# Reshaping a Minibinder Against Arsenate Reductase, Change by Change

The target is arsenate reductase (glutaredoxin).

Target sequence: MIKIYHNSRCGKSRECLAFLEDSGKEFEVIKYLENVPTLNELKSIIEKLNIKPIELVRQKEKIWIENFKNKTMSEDEIIQAMISSPILIERPIIVNGNKAVIARPLENALTIL

Starting minibinder sequence: QPLVFRLAAFLRRGRFSREELEGLLELMRYAVRRYLRRARGGAGYSREEREAMREAMERFRRINPEAARRMREENPEVERILRQ

Folding the sequences together gives this model.
Amino acid sequence: MIKIYHNSRCGKSRECLAFLEDSGKEFEVIKYLENVPTLNELKSIIEKLNIKPIELVRQKEKIWIENFKNKTMSEDEIIQAMISSPILIERPIIVNGNKAVIARPLENALTIL
Amino acid sequence: QPLVFRLAAFLRRGRFSREELEGLLELMRYAVRRYLRRARGGAGYSREEREAMREAMERFRRINPEAARRMREENPEVERILRQ
């Protein structure tokens, strides 16, 4: 089952959702700002993305700059920051089985359909 | 079926190195742009887009000529774009 972690206020997230709708693939929409991932769920996503947690953070966000930038943080602390402030999570994320991508740019989605 | 989904199927059926995937995604960027423009009733590929796609396909062909040949054989739309 394909999952899209979606924010409807984000243009690239809306483009990705429309793309999945057109693909004919079955998928589930997760509005992660309303249904925040659990710690284990976000860790699983990061492992599938094959990135470091910091790479999933929207580091230009005011919340990040004001509260977390310039701190020495463990990977677990970075993940917890995203759970506490889910606006920090980069989007959209597509998960398909053991694979995941950040669909920025959208063509990244083609690798996991 | 839009070209982007035919190319996604092509990717799924093959095994590609990191370098090969990077080359294919370069080509696919233009297909995605066209796909997004088509949703708004937009025009086909511009001359500049076709030129860029030819360059991307040539770079990919130098990396994996067999896969490049298969892509063109399996996807006649790619061949039509490249000839214009």

The structures and binding effects described here were all computed, and however plausible they look, none has been measured.

1. The first variant carried R12I, a change in helix 1 of the binder, and was compared with the starting design, which served as the first running best. It was predicted to bind much more weakly, so the starting design was kept. Arg12 of the binder had sat near Lys25 of the target, two positive charges close together. Removing one of them might have been expected to help, but it did not. The modelling placed Ile12 without confidence, so the contacts leave this result unexplained.

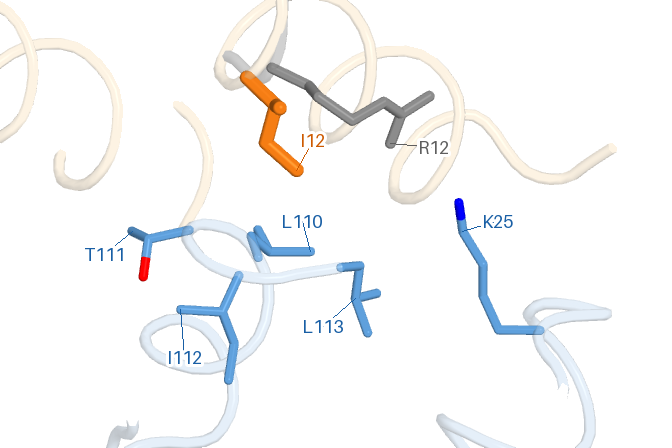
Close-up of R12I, with the old side chain in gray, the new one in orange and target residues, including Lys25, Leu110 and Leu113, in blue. Each close-up shows one of several predicted models, with close polar atoms joined by dashes; only those that persist from model to model count as bonds in the text.

2. Next came F5T, also in helix 1, tested on the starting design. The change was predicted to be neutral, and the running best stayed as it was. Phe5 had rested against the target's Phe19, Asp22 and Ser23. Thr5, smaller and more polar, kept no lasting contact with the target. The whole binder was also modelled in a different pose, so this was not a simple swap of one side chain for another, and the near-equal result says little about threonine in the original arrangement.

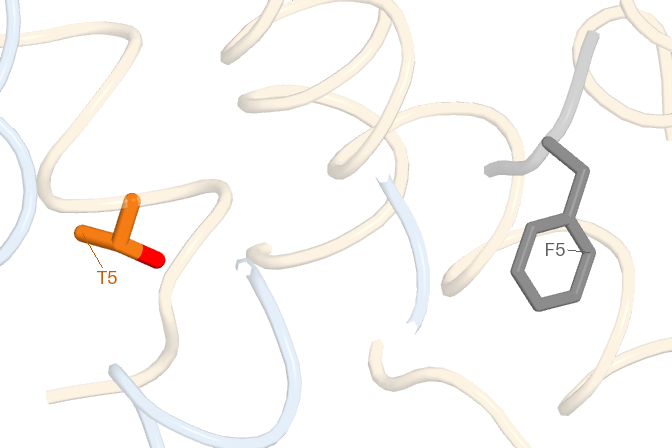
Close-up of F5T, with the old binder laid onto the new pose and no target residue near enough to be drawn.

3. The third variant joined two changes, A8F/Y35R, one in helix 1 and one in helix 2. By the score it was far inferior to the running best, still the starting design, which was retained. Ala8 had touched the target's Leu110, while Tyr35 had lain against Phe19 and formed a hydrogen bond with Asp22. Neither new side chain was placed reliably. Phenylalanine is much larger than alanine, so crowding at position 8 is one possible cause, but the pair was tested together and the blame cannot be divided.

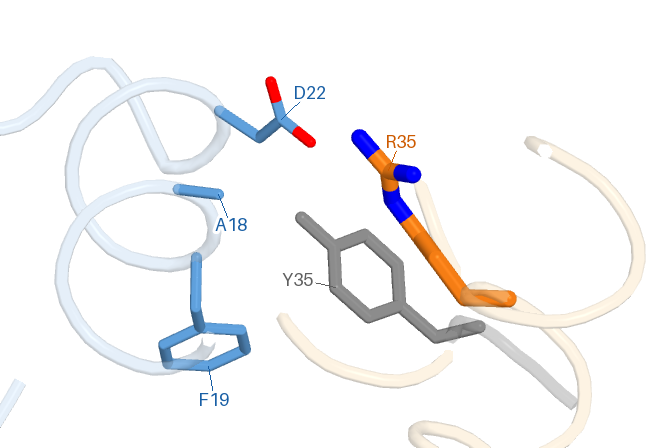
Close-up of Y35R, laid onto the earlier design's pose, with Ala18, Phe19 and Asp22 of the target.

4. R29W altered helix 2 of the starting design. The predicted effect was strongly negative, and the running best did not change. Arg29 had contacted Glu107 of the target and formed a salt bridge with it, positive charge against negative. Tryptophan is large and aromatic but carries no charge, so the loss of that pairing probably mattered. The position of Trp29 itself was uncertain.

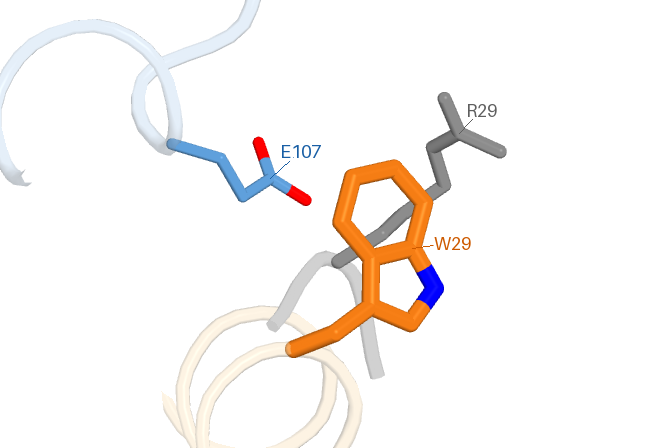
Close-up of R29W beside Glu107 of the target.

5. L36D, again in helix 2 of the starting design, was predicted to weaken binding greatly, and it was not carried forward. Leu36 had nestled against the target's Glu15 and Leu106. Aspartate brings a negative charge to a place that already holds the negative Glu15 and the greasy Leu106, and this mismatch is a likely reason for the drop. No dependable placement was obtained for Asp36.

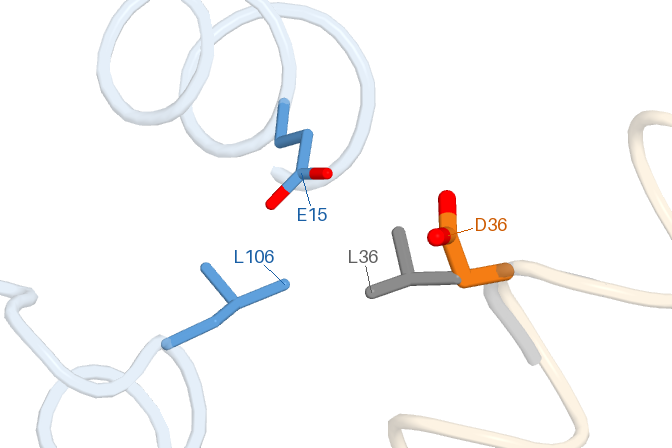
Close-up of L36D, laid onto the earlier design's pose, with Glu15 and Leu106 of the target.

6. L25M exchanged one greasy side chain for another in helix 2. This variant was predicted to bind more tightly than the starting design and became the new running best. Leu25 had touched both Glu107 and Thr111 of the target, whereas Met25 kept only the contact with Glu107. Methionine is longer and more flexible than leucine, but a shorter list of contacts does not explain a gain, so the cause remains open.

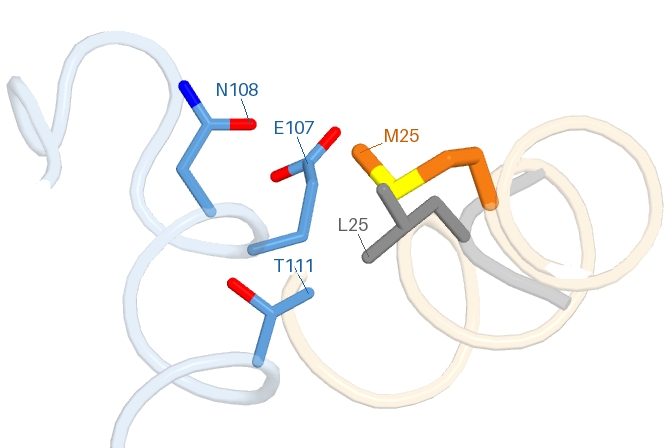
Close-up of L25M, with Glu107, Asn108 and Thr111 of the target.

7. L11Y was then made in helix 1, on the running best that already carried L25M. It was predicted to be strongly deleterious and was set aside. Leu11 had touched the target's Leu110 and Thr111. Tyr11 kept Thr111 but lost Leu110, while Met25 nearby gained a contact with Thr111. One contact lost and another gained do not account for so large a fall.

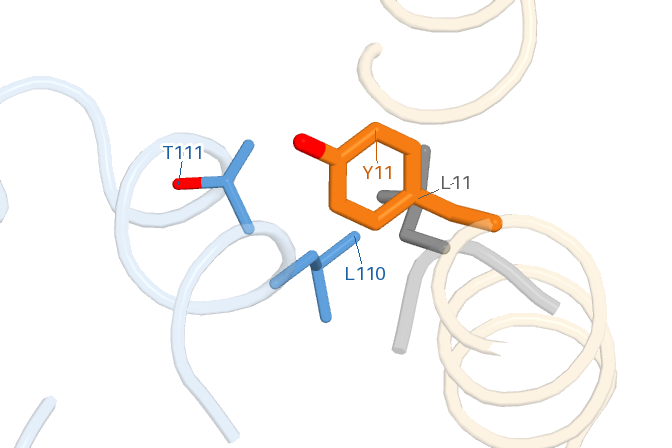
Close-up of L11Y, with Leu110 and Thr111 of the target.

8. R29P returned to helix 2, with L25M still the running best. The variant was predicted to bind far more weakly, and L25M kept its place. Arg29 had been in contact with Glu107. Proline has neither the charge nor the reach of arginine, which probably left the target's acidic residue without a partner, although Pro29 could not be placed with confidence.

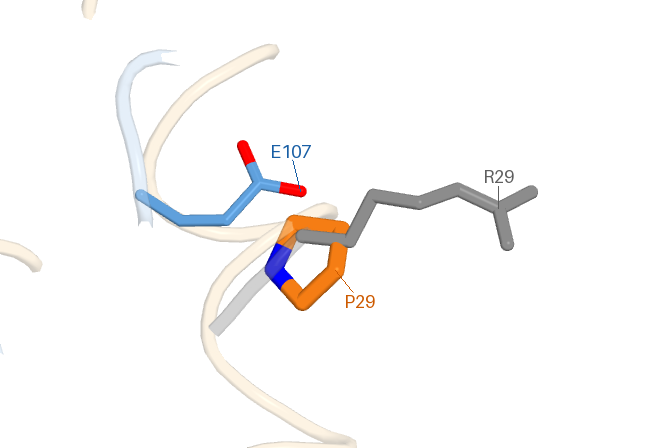
Close-up of R29P beside Glu107 of the target.

9. A43G lay in a loop of the binder, away from the target. By the score it was superior to the L25M design, and the running best now carried L25M and A43G together. Neither Ala43 nor Gly43 held any lasting contact with the target, so the benefit did not come from a new touch at this position. Glycine is smaller and gives a loop more freedom, which may have helped indirectly.

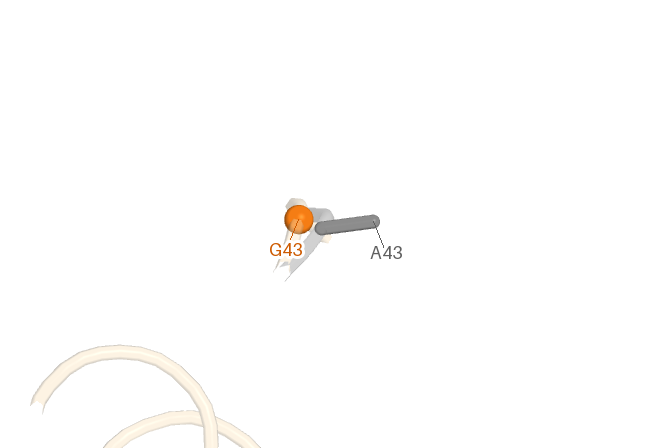
Close-up of A43G, with no target residue near enough to be drawn.

10. R29I/L36G changed two helix 2 positions at once on the new running best. The pair was predicted to weaken binding severely, and neither change was kept. Arg29 had paired with Glu107, and Leu36 had covered Glu15 and Leu106. Isoleucine has no charge and glycine has no side chain to speak of, so both sites probably lost something useful. Neither residue was placed reliably, and the two effects cannot be separated.

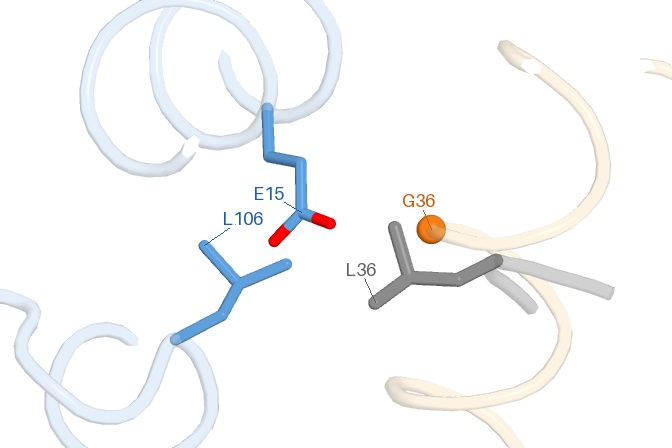
Close-up of L36G, with Glu15 and Leu106 of the target.

11. A8G removed a single methyl group from helix 1 of the running best. Even so, the variant was far inferior by the score, and Ala8 was retained. In the running best Ala8 had touched the target's Leu110 and Leu113. Gly8 made only marginal contact with Leu110, though Arg12 gained a contact with Leu113 and Met25 one with Thr111. The missing methyl group is a reasonable suspect, since it had met a greasy part of the target.

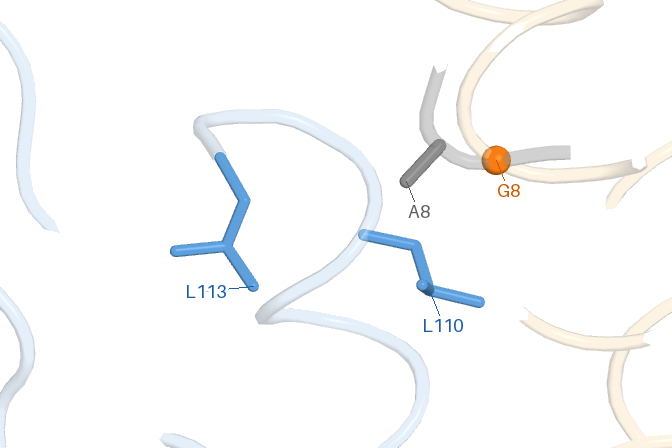
Close-up of A8G, with Leu110 and Leu113 of the target.

12. R29N placed a polar but uncharged residue in helix 2. Its predicted effect was strongly negative, and the running best with L25M and A43G stood. Arg29 had again formed a salt bridge with Glu107. Asparagine is shorter and neutral, so polarity alone was probably no substitute for a positive charge here. The modelled position of Asn29 was not trustworthy.

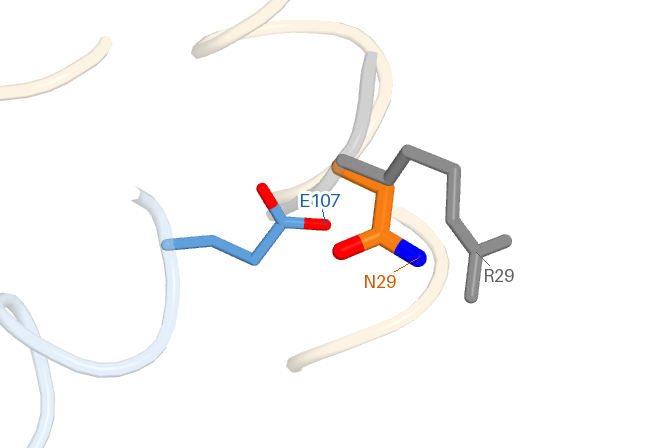
Close-up of R29N beside Glu107 of the target.

13. L11K/M25F altered one position in each of the first two helices of the running best. Together they were predicted to bind more weakly, and neither was adopted. The interface rearranged. The side chain of Lys11 formed a hydrogen bond with the backbone of the target's Leu113, Phe25 covered Leu110 and Thr111, Val32 reached Phe19, and Arg33 formed a salt bridge with Glu107. In exchange, Ala8 lost Leu110 and Leu113, and Arg12 lost its hydrogen bond to the backbone of Leu113. The new contacts apparently did not make up for the old ones, but the result belongs to the pair.

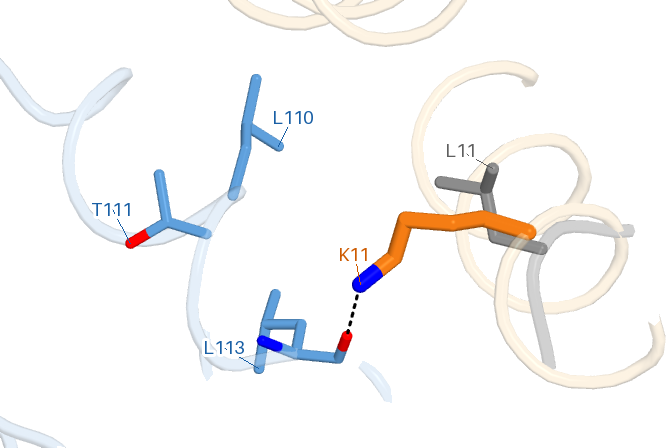
Close-up of L11K, with the old binder laid onto the new pose, and Leu110, Thr111 and Leu113 of the target.

14. M28R/R29K changed two neighbours in helix 2 of the running best. The combination was predicted to be highly deleterious and went no further. Met28 had rested on Leu110 of the target, while Arg29 had bridged to Glu107. Lysine keeps the positive charge at position 29, so the charged arginine beside greasy Leu110 may be the greater problem. That remains a guess, because the changes were never separated and neither residue was confidently placed.

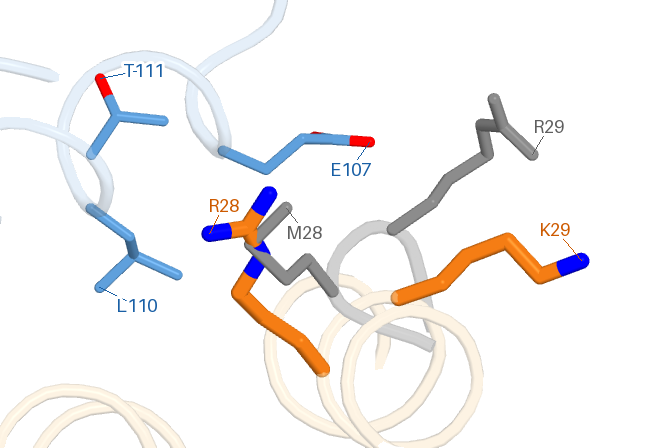
Close-up of M28R/R29K, with Glu107, Leu110 and Thr111 of the target.

15. F5H revisited helix 1. It was predicted to bind much more weakly than the running best, which was left unaltered. His5 kept all the contacts of Phe5, with Phe19, Asp22 and Ser23, and added a hydrogen bond to Asp22. Elsewhere, Arg12 gained a contact with Leu113 and Ala8 lost one. Histidine is aromatic but more polar than phenylalanine, yet the contact list alone does not explain so large a penalty.

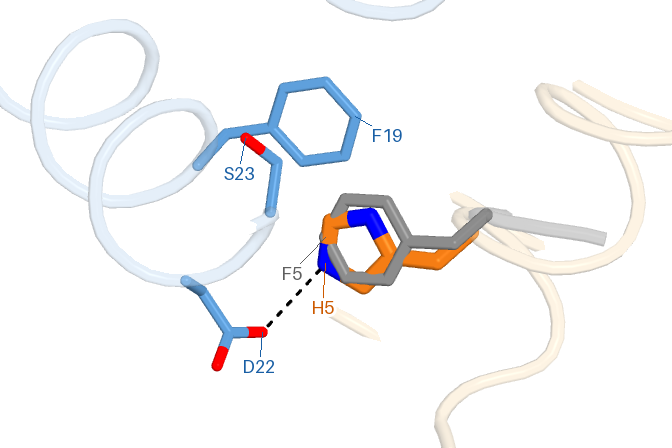
Close-up of F5H, with Phe19, Asp22 and Ser23 of the target.

16. L36I was a conservative change in helix 2. The variant was nonetheless far inferior by the score, and Leu36 stayed in the running best. Leu36 had contacted Glu15 and Leu106 of the target. Isoleucine is equally greasy and has the same number of atoms, so the different shape of its side chain is the likeliest cause. Ile36 had no reliable placement to confirm this.

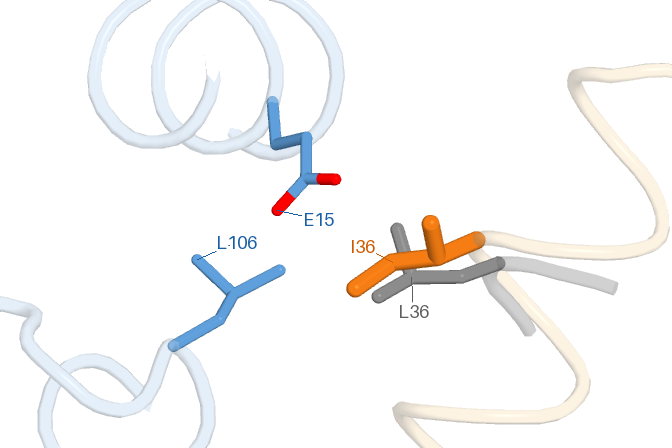
Close-up of L36I, with Glu15 and Leu106 of the target.

17. F5N put a small polar side chain in helix 1. It was predicted to weaken binding greatly, and the running best kept Phe5. That ring had covered Phe19, Asp22 and Ser23 of the target. Asparagine is neither aromatic nor greasy, so it probably suits the neighbourhood of Phe19 poorly, though its own position was uncertain.

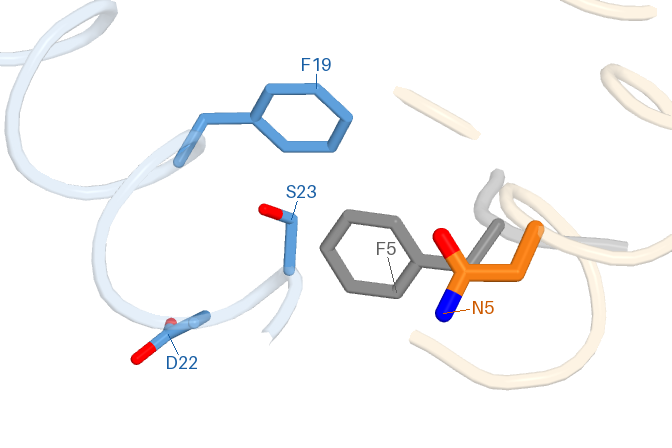
Close-up of F5N, with Phe19, Asp22 and Ser23 of the target.

18. L11Y/M71L combined a change in helix 1 with one in helix 4. The pair was predicted to strengthen binding, and it became the running best, joining L25M and A43G. Tyr11 touched Thr111 but not Leu110, just as it had in the seventh variant. Position 71 had no lasting contact with the target before or after. Phe5 gained Leu113, and Leu21 gained Thr111. L11Y had fared badly alone, but in a design without A43G, so the improvement cannot be credited to M71L or to either change by itself.

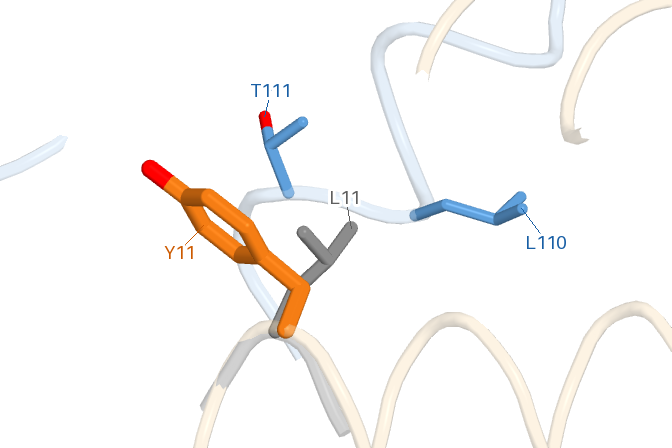
Close-up of L11Y, with Leu110 and Thr111 of the target.

The last running best was the best design overall, and it was predicted to bind far more tightly than the starting design. It carries L11Y, L25M, A43G and M71L.

Final minibinder sequence: QPLVFRLAAFYRRGRFSREELEGLMELMRYAVRRYLRRARGGGGYSREEREAMREAMERFRRINPEAARRLREENPEVERILRQ

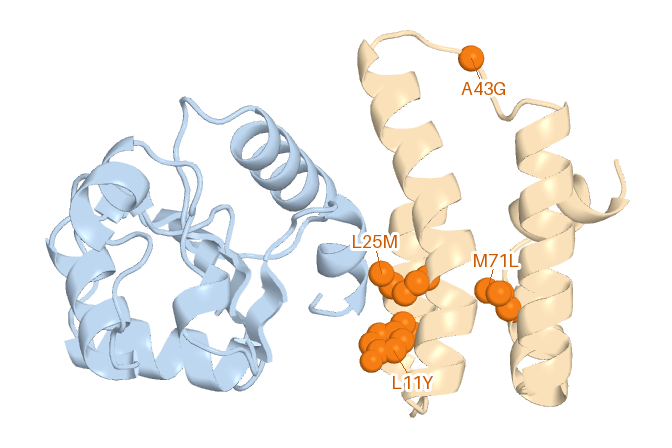
The whole final complex, with the target in pale blue, the binder in pale orange and the side chains that differ from the start as orange spheres.

## What this target wants from a binder

The predictions favor two binder helices that cover the greasy surface around the target's Phe19, Leu106 and Leu110 and also answer its acidic residues. At position 29 they favor arginine, facing Glu107. Every replacement there fared much worse, although isoleucine and lysine were tried only alongside other changes. At position 36 they favor leucine, since aspartate and even isoleucine alone were heavily penalized.

Position 5 appears to want a greasy aromatic ring near Phe19. Histidine and asparagine fared badly, while threonine broke even only in a different pose. Position 8 seems to want a small side chain, but not none: glycine was costly, and phenylalanine failed in a pair. Tyr35, which meets Phe19 and Asp22, and Met28, which rests on Leu110, look worth keeping, but each was tested only in combination. Val4 and Val32 also line the greasy surface and were never changed.

Methionine is favored over leucine at position 25. Position 11 depends on its surroundings, as tyrosine lost in one design and was part of a gain in another. Arg12 is best left alone despite its closeness to Lys25, for reasons the contacts do not show. The gain from A43G suggests that positions away from the interface deserve testing too. Above all, the predictions advise against removing the positive charge opposite Glu107, or placing a negative one beside Glu15 and Leu106.